Student: The starting design is an 87-residue minibinder against a PRC-barrel domain-containing protein from Bacillota.

The target sequence is: MIRYKQLITLNLIDKETKEAIGKILDVIYSPDIKKIDYIIIKNNNLIKNKAPIPYRHINFLNSNQALYLEDMEVLQEKLDEEIKNKFKIIDKEIRLEDGECVGYVKDIVINKEDGTIGGFIITEGLFEDLMKGRNYIPLLKNTLIKEDGIYMPYIN

The binder starts as: SKKEKREKAMEKIKNVLEFFESEGQQYIVSYLLFLFYRSVKKGVSVEIIAKVFEKAKEEYKKNGPLKDEDAALKLAKKLLKLIKKLQ

Modelled complex:
């Protein structure tokens, strides 16, 4: 598991030369927001300052570095405007089925192996006494992610 | 006192959450937290919620580990029905 806020601190390096390709700046989610499709890197040595990397083309090496698994000629050096998120997830409201806000997304927990979103770290917690040390909410089945919030599953 | 009774009920709720956490049952922990919040908002007493959460622990011990998220959701639905019955 890796957190989004740690992921965006990593350097991407060439598998053969071990030289820096760029710094990871952000991620692009799948349309259903169940996993990461791309990471976005920045390096001043690229023709353009940002490039998308398919998540399957990286592997995590250590706490500071990720490895680019393809040949450099595969690297797309220009961010296509069609490759973008519909919604920002960090700071998004967590809501009950009736729309009442119970917290905000502070961080995202990501499965290193396949980029699936395991869940969210939230601010404020649901109840201060009960939520001490347990601010993690897994991405539950039937969670609905909308522009205005992340809605928890209805329990009937 | 009413304050002591409520504090005792809250302690029971925390112990049930800790039990499920120690069992690696994060799905049911999350559903229990949402059930608690929703129930308190609807005016359900903390003592009723504590009874229902302890029953969840008893049922878990009898039936064994929750296999997946669907099993956790099924348990949460059963607990909601029990809350409504006791309210």
């Amino acid at each position: 598991m890796i957190r989004y806020k740690q992921l965006i601190t990593l350097n991407l390096i060439d598998k053969e030369t071990k030289e820096a390709i760029g710094k990871i700046l952000d991620v692009i989610y799948s349309p259903d927001i169940k996993k990461i499709d791309y990471i976005i890197i920045k390096n001043n040595n690229l023709i353009k300052n940002k490039a998308p990397i398919p998540y399957r083309h990286i592997n995590f090496l250590n706490s500071n570095q990720a490895l680019y698994l393809e040949d450099m000629e595969v690297l797309q050096e220009k961010l296509d405007e069609e490759i973008k998120n519909k919604f920002k997830i960090i700071d998004k409201e967590i809501r009950l089925e009736d729309g009442e806000c119970v917290g905000y997304v502070k961080d995202i927990v990501i499965n290193k192996e396949d980029g699936t979103i395991g869940g969210f770290i939230i601010t404020e917690g649901l109840f201060e006494d009960l939520m001490k040390g347990r601010n993690y909410i897994p991405l539950l089945k039937n969670t609905l992610i909308k522009e205005d919030g992340i809605y928890m599953p209805y329990i009937n | 006192s009413k304050k002591e009774k409520r504090e005792k009920a809250m302690e029971k709720i925390k112990n049930v959450l800790e039990f499920f956490e120690s069992e690696g049952q994060q799905y049911i922990v999350s559903y229990l937290l949402f059930l608690f919040y929703r129930s308190v908002k609807k005016g359900v007493s903390v003592e009723i919620i504590a009874k229902v959460f302890e029953k969840a622990k008893e049922e878990y011990k009898k039936n064994g580990p929750l296999k997946d998220e669907d099993a956790a959701l099924k348990l949460a639905k059963k607990l909601l029905k029990l809350i409504k019955k006791l309210q």

How does it sit?

Tutor: All structures and binding effects here are computed, not measured. Residues I name above 87 are the target's, and the rest are the binder's. Helix 2 lays L33, F34 and Y37 across a hydrophobic surface that includes F127, L130, M131 and M152, while K41 pairs with D98 and E100. Helix 1 meets L130 and R134, and helix 4 reaches L140, K141 and I155.

Student: How would you characterise the outcome of M10F?

Tutor: Predicted binding is unchanged. M10 on helix 1 rests against L130, whereas phenylalanine finds no lasting partner, so that contact seems dispensable. The starting design remains the incumbent, the best so far, which only an improvement replaces.

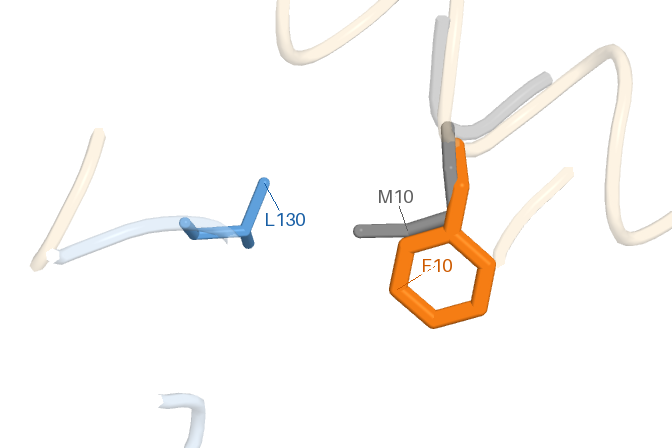
M10F near target L130, with the old side chain in gray, the new one in orange and target residues in blue. The close-ups each come from a single predicted structure, whose polar contacts are dashed; a bond that most other predictions lack is treated as absent in the text.

Student: If E69W were the only difference from the incumbent, would binding remain the same?

Tutor: No, it is predicted to fall sharply. E69 on helix 4 lies against L140 and K141 and hydrogen-bonds to the K141 backbone. The bulky indole may not fit there, but this design cannot be placed reliably on the target, so its contacts are unknown.

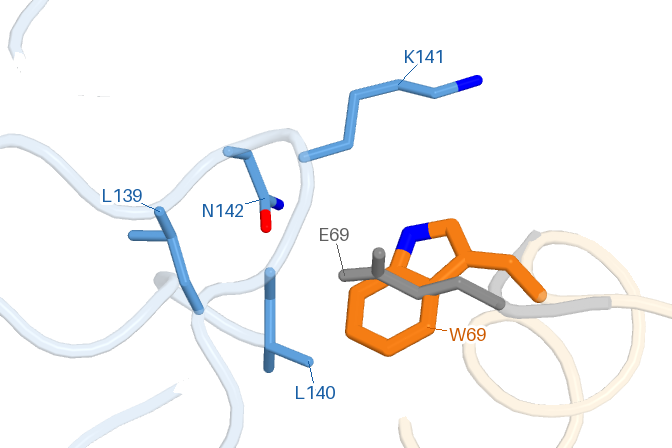
E69W with target L139, L140, K141 and N142.

Student: Is K41H likely to strengthen binding?

Tutor: No, it is modelled as neutral. This helix 2 lysine forms salt bridges with D98 and E100. Histidine instead hydrogen-bonds to D98 and touches L96 and E100, which may compensate.

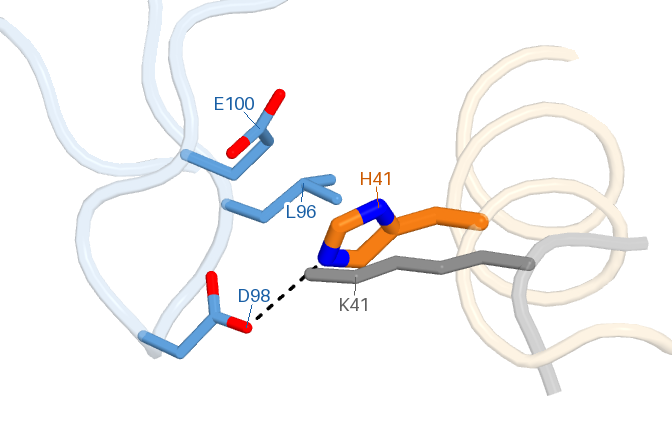
K41H with target L96, D98 and E100.

Student: Does the L35K design represent an improvement?

Tutor: No, computed binding is neither better nor worse. Although position 35 is on helix 2, neither side chain engages the target steadily, which probably explains why a charge is tolerated.

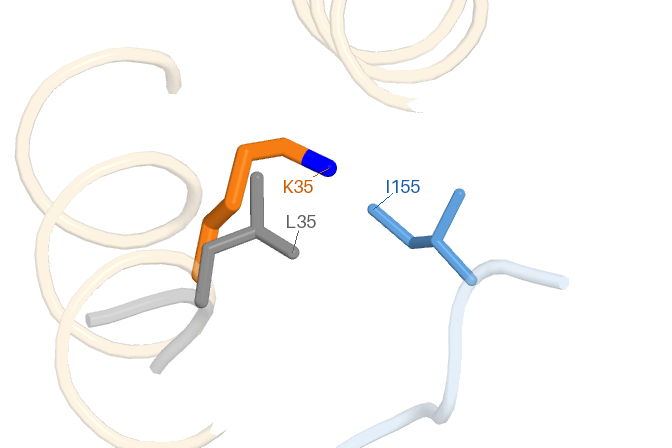
L35K with target I155.

Student: Characterise the outcome of F34I.

Tutor: Predicted binding is greatly improved, and this design becomes the incumbent. In the middle of helix 2, phenylalanine contacts I137, L140 and M152, while isoleucine settles against M152, P153 and I155. Elsewhere, L17 and E21 reach M131 and Q26 hydrogen-bonds to R134, though R38 loses its salt bridge to E97. The smaller, branched side chain may let the whole binder seat better.

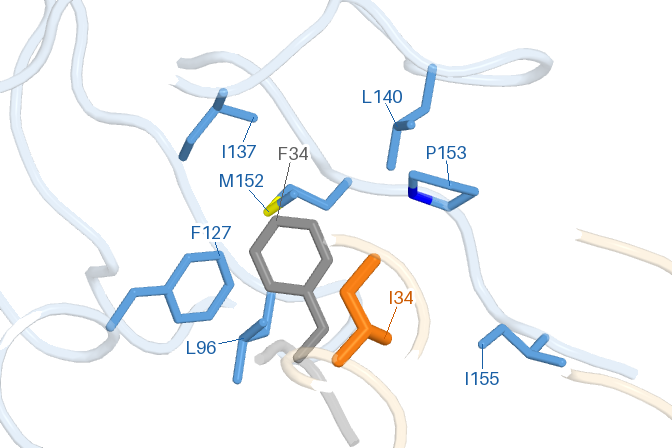
F34I with target residues including I137, L140, M152, P153 and I155.

Student: With K41L as the only change to this incumbent, would binding stay the same?

Tutor: No, it is expected to decrease. Leucine touches E100 but gives up the salt bridges to D98 and E100. Since histidine is tolerated in the starting design, this acidic patch seems to want a polar partner, though not necessarily lysine.

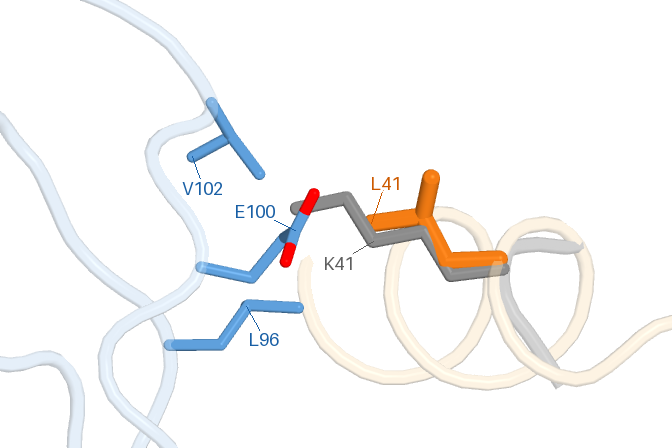
K41L with target L96, E100 and V102, the old binder overlaid on the new pose.

Student: Is R38Q likely to strengthen binding?

Tutor: Yes, the prediction improves, and Q38 joins I34 in the incumbent. Both arginine and glutamine at this helix 2 position touch Y154 and hydrogen-bond to the I155 backbone. Glutamine drops a hydrogen bond to Y154 but also nestles against I155, suggesting that a shorter, neutral side chain suits the target's tail.

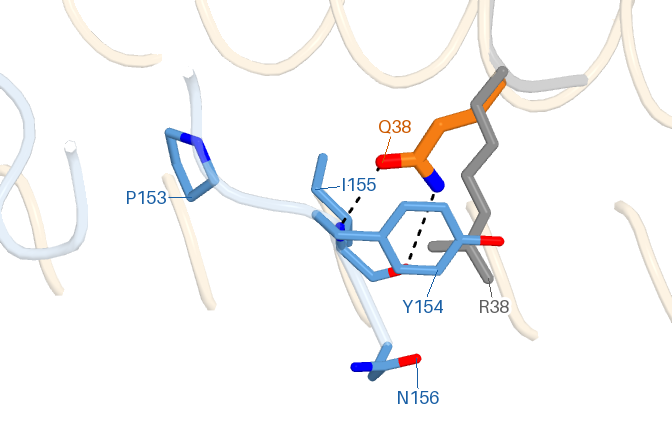
R38Q with target P153, Y154, I155 and N156.

Student: Does E18A+E21Y+S22D represent an improvement?

Tutor: Yes, a predicted improvement, and all three helix 1 substitutions are carried forward. E21 touches M131 and forms a salt bridge with R134. Tyrosine spreads over M131, R134 and Y136 and hydrogen-bonds to the Y136 backbone, while D22 takes over the salt bridge from a position where serine has no stable contact. Position 18 only grazes the target either way. Nearby, E11, K14 and N15 now engage K132. Adding aromatic surface while preserving a charge pair plausibly helps, but no single substitution can take the credit.

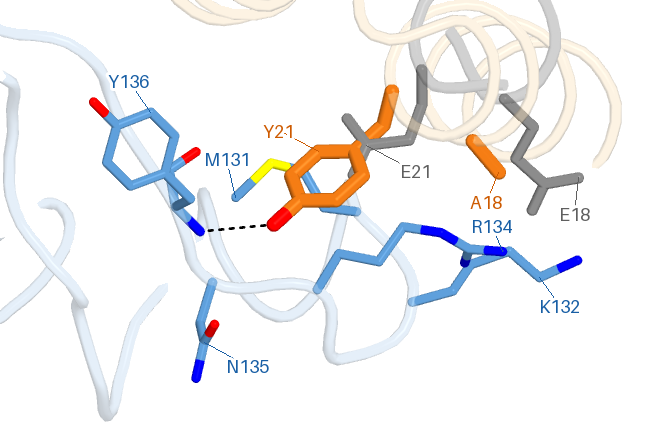
E21Y and E18A with target M131, K132, R134, N135 and Y136.

Student: What is the binding outcome of Q26V?

Tutor: It is unchanged in the model. Glutamine and valine both lie against Y136 and P138 from the early part of helix 2, so the amide appears unnecessary in this incumbent.

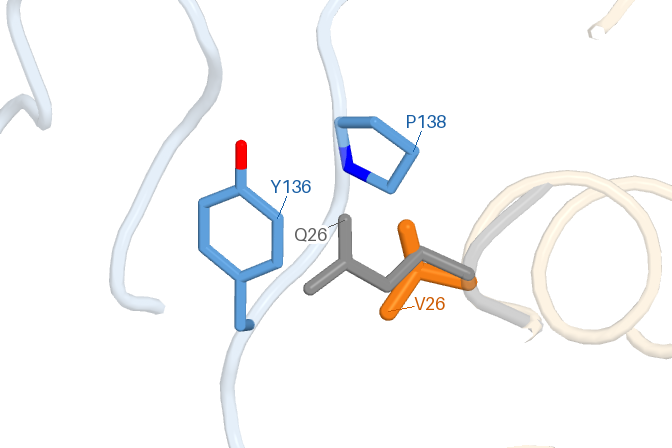
Q26V with target Y136 and P138.

Student: If L73V were the only difference, would binding remain the same?

Tutor: Yes, it is predicted to stay about the same. Leucine on helix 4 reaches I155 and the shorter valine does not. That may matter little because helix 2 also covers I155.

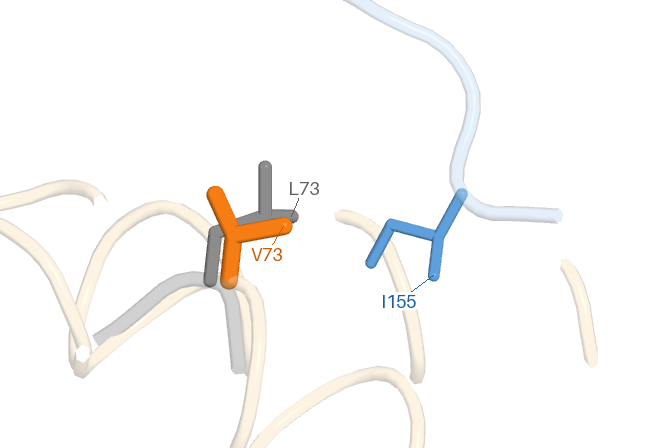
L73V with target I155.

Student: Is V29A+L33I+L73Q likely to strengthen binding?

Tutor: No, it is expected to weaken it. On helix 2, alanine loses valine's contact with M131, and isoleucine at 33 keeps F127 and M131 but lets go of L130. On helix 4, glutamine exchanges the I155 contact for a hydrogen bond to K141, and I34 also loses I155. Thinner hydrophobic coverage is a reasonable explanation, although the substitutions cannot be separated.

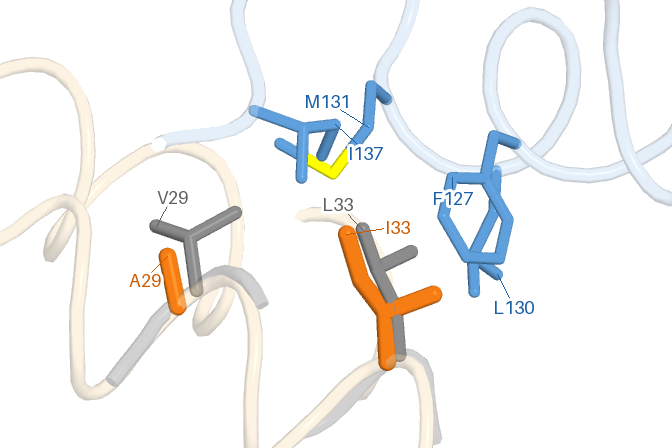
L33I and V29A with target F127, L130, M131 and I137.

Student: Is the Y37H design an improvement?

Tutor: No, modelled binding is about level. The helix 2 tyrosine contacts L96, D98, E100 and Y154, with a hydrogen bond to D98. Histidine contacts L96, E100 and L126 and moves the hydrogen bond to E100. Either polar ring seems to suit this partly oily, partly acidic patch.

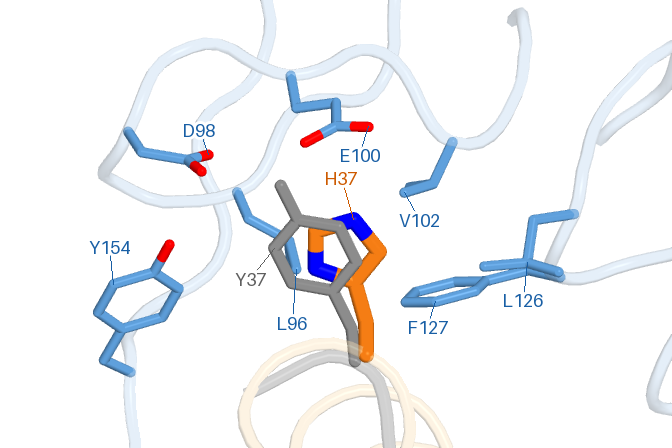
Y37H with target residues including L96, D98, E100, L126 and Y154.

Student: How would you characterise E11D+Y27L+L35V?

Tutor: Predicted binding is unchanged. On helix 1, aspartate loses glutamate's salt bridge to K132. On helix 2, leucine keeps tyrosine's contact with P138 but not L140, and position 35 just brushes I155 before and after. The lost contacts appear to be peripheral.

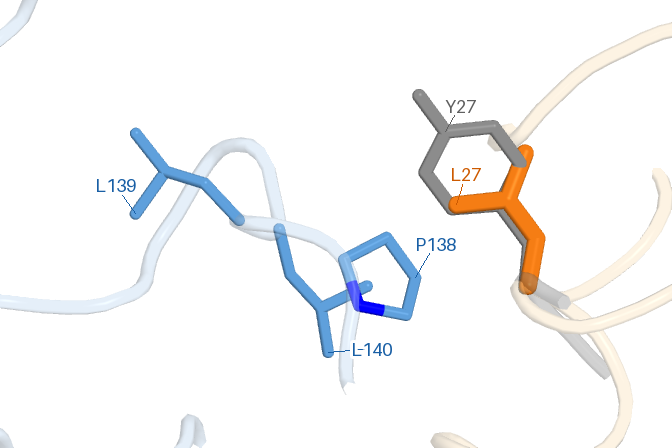
Y27L with target P138, L139 and L140.

Student: Would binding remain the same with E11D alone?

Tutor: Yes, according to the prediction. The shorter acid again fails to hold K132, and no other contacts shift. This salt bridge therefore seems to add little, as is common for charge pairs exposed to water.

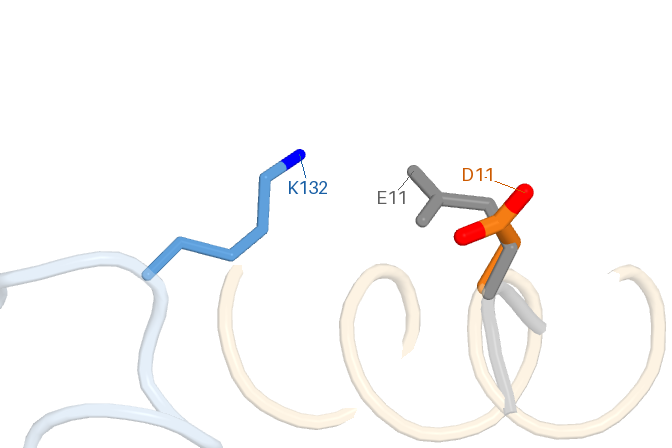
E11D with target K132.

Student: Is K77V likely to strengthen binding?

Tutor: No, it is computed to be neutral. Both side chains only skim I155 and N156 from helix 4, so there is probably little to gain or lose.

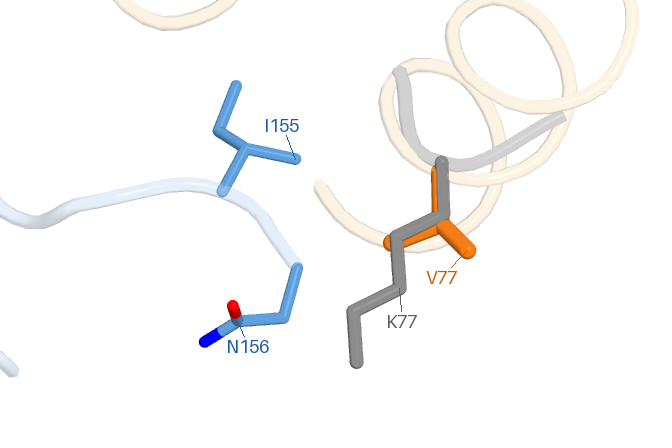
K77V with target I155 and N156.

Student: Does N15D+E69D+D70P improve on the incumbent?

Tutor: No, predicted binding is neither better nor worse. On helix 1, position 15 turns its hydrogen bond with K132 into a salt bridge. On helix 4, proline removes the salt bridge between D70 and K141. D69 no longer rests on K141, yet keeps the L140 contact and the hydrogen bond to the K141 backbone. Preserving these may be why aspartate is tolerated where tryptophan is not, though gains and losses could also cancel.

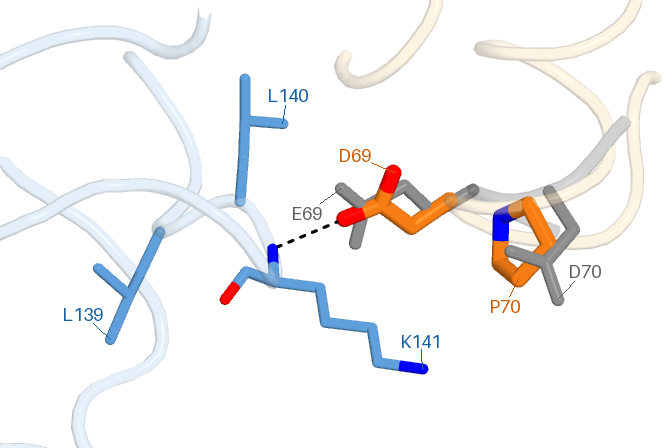
E69D and D70P with target L139, L140 and K141.

Student: Which design ranks best overall?

Tutor: The one carrying E18A+E21Y+S22D+F34I+R38Q. Its predicted binding is far better than the starting design's, and its interface is modelled with confidence.

Its sequence is: SKKEKREKAMEKIKNVLAFFYDEGQQYIVSYLLILFYQSVKKGVSVEIIAKVFEKAKEEYKKNGPLKDEDAALKLAKKLLKLIKKLQ

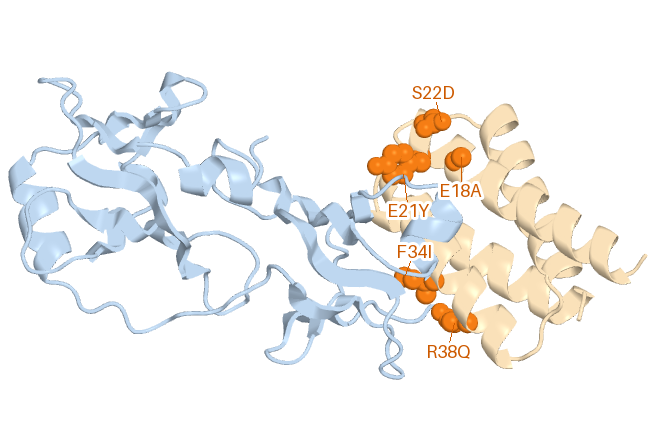
The whole final complex, with the target in pale blue, the binder in pale orange and the side chains that differ from the start as orange spheres.

Student: So what does this target want from a binder?

Tutor: The predictions favor a hydrophobic face on helix 2, above all isoleucine rather than phenylalanine at 34, against M152 and I155, with V29 and L33 covering the target helix around M131. Beside that face they favor hydrogen-bonding groups: glutamine at 38 for the I155 backbone, a polar ring at 37, and lysine or histidine at 41 for the acidic patch around D98. On helix 1, they favor Y21 against Y136 and D22 paired with R134, as a set with A18. On helix 4, they favor an acid at 69 that can reach the K141 backbone.

Positions 10, 11, 26, 35 and 77 tolerate the substitutions tried, as does 73 with valine. The predictions argue against tryptophan at 69, leucine at 41, and the combined loss of hydrophobic contact at 29, 33 and 73.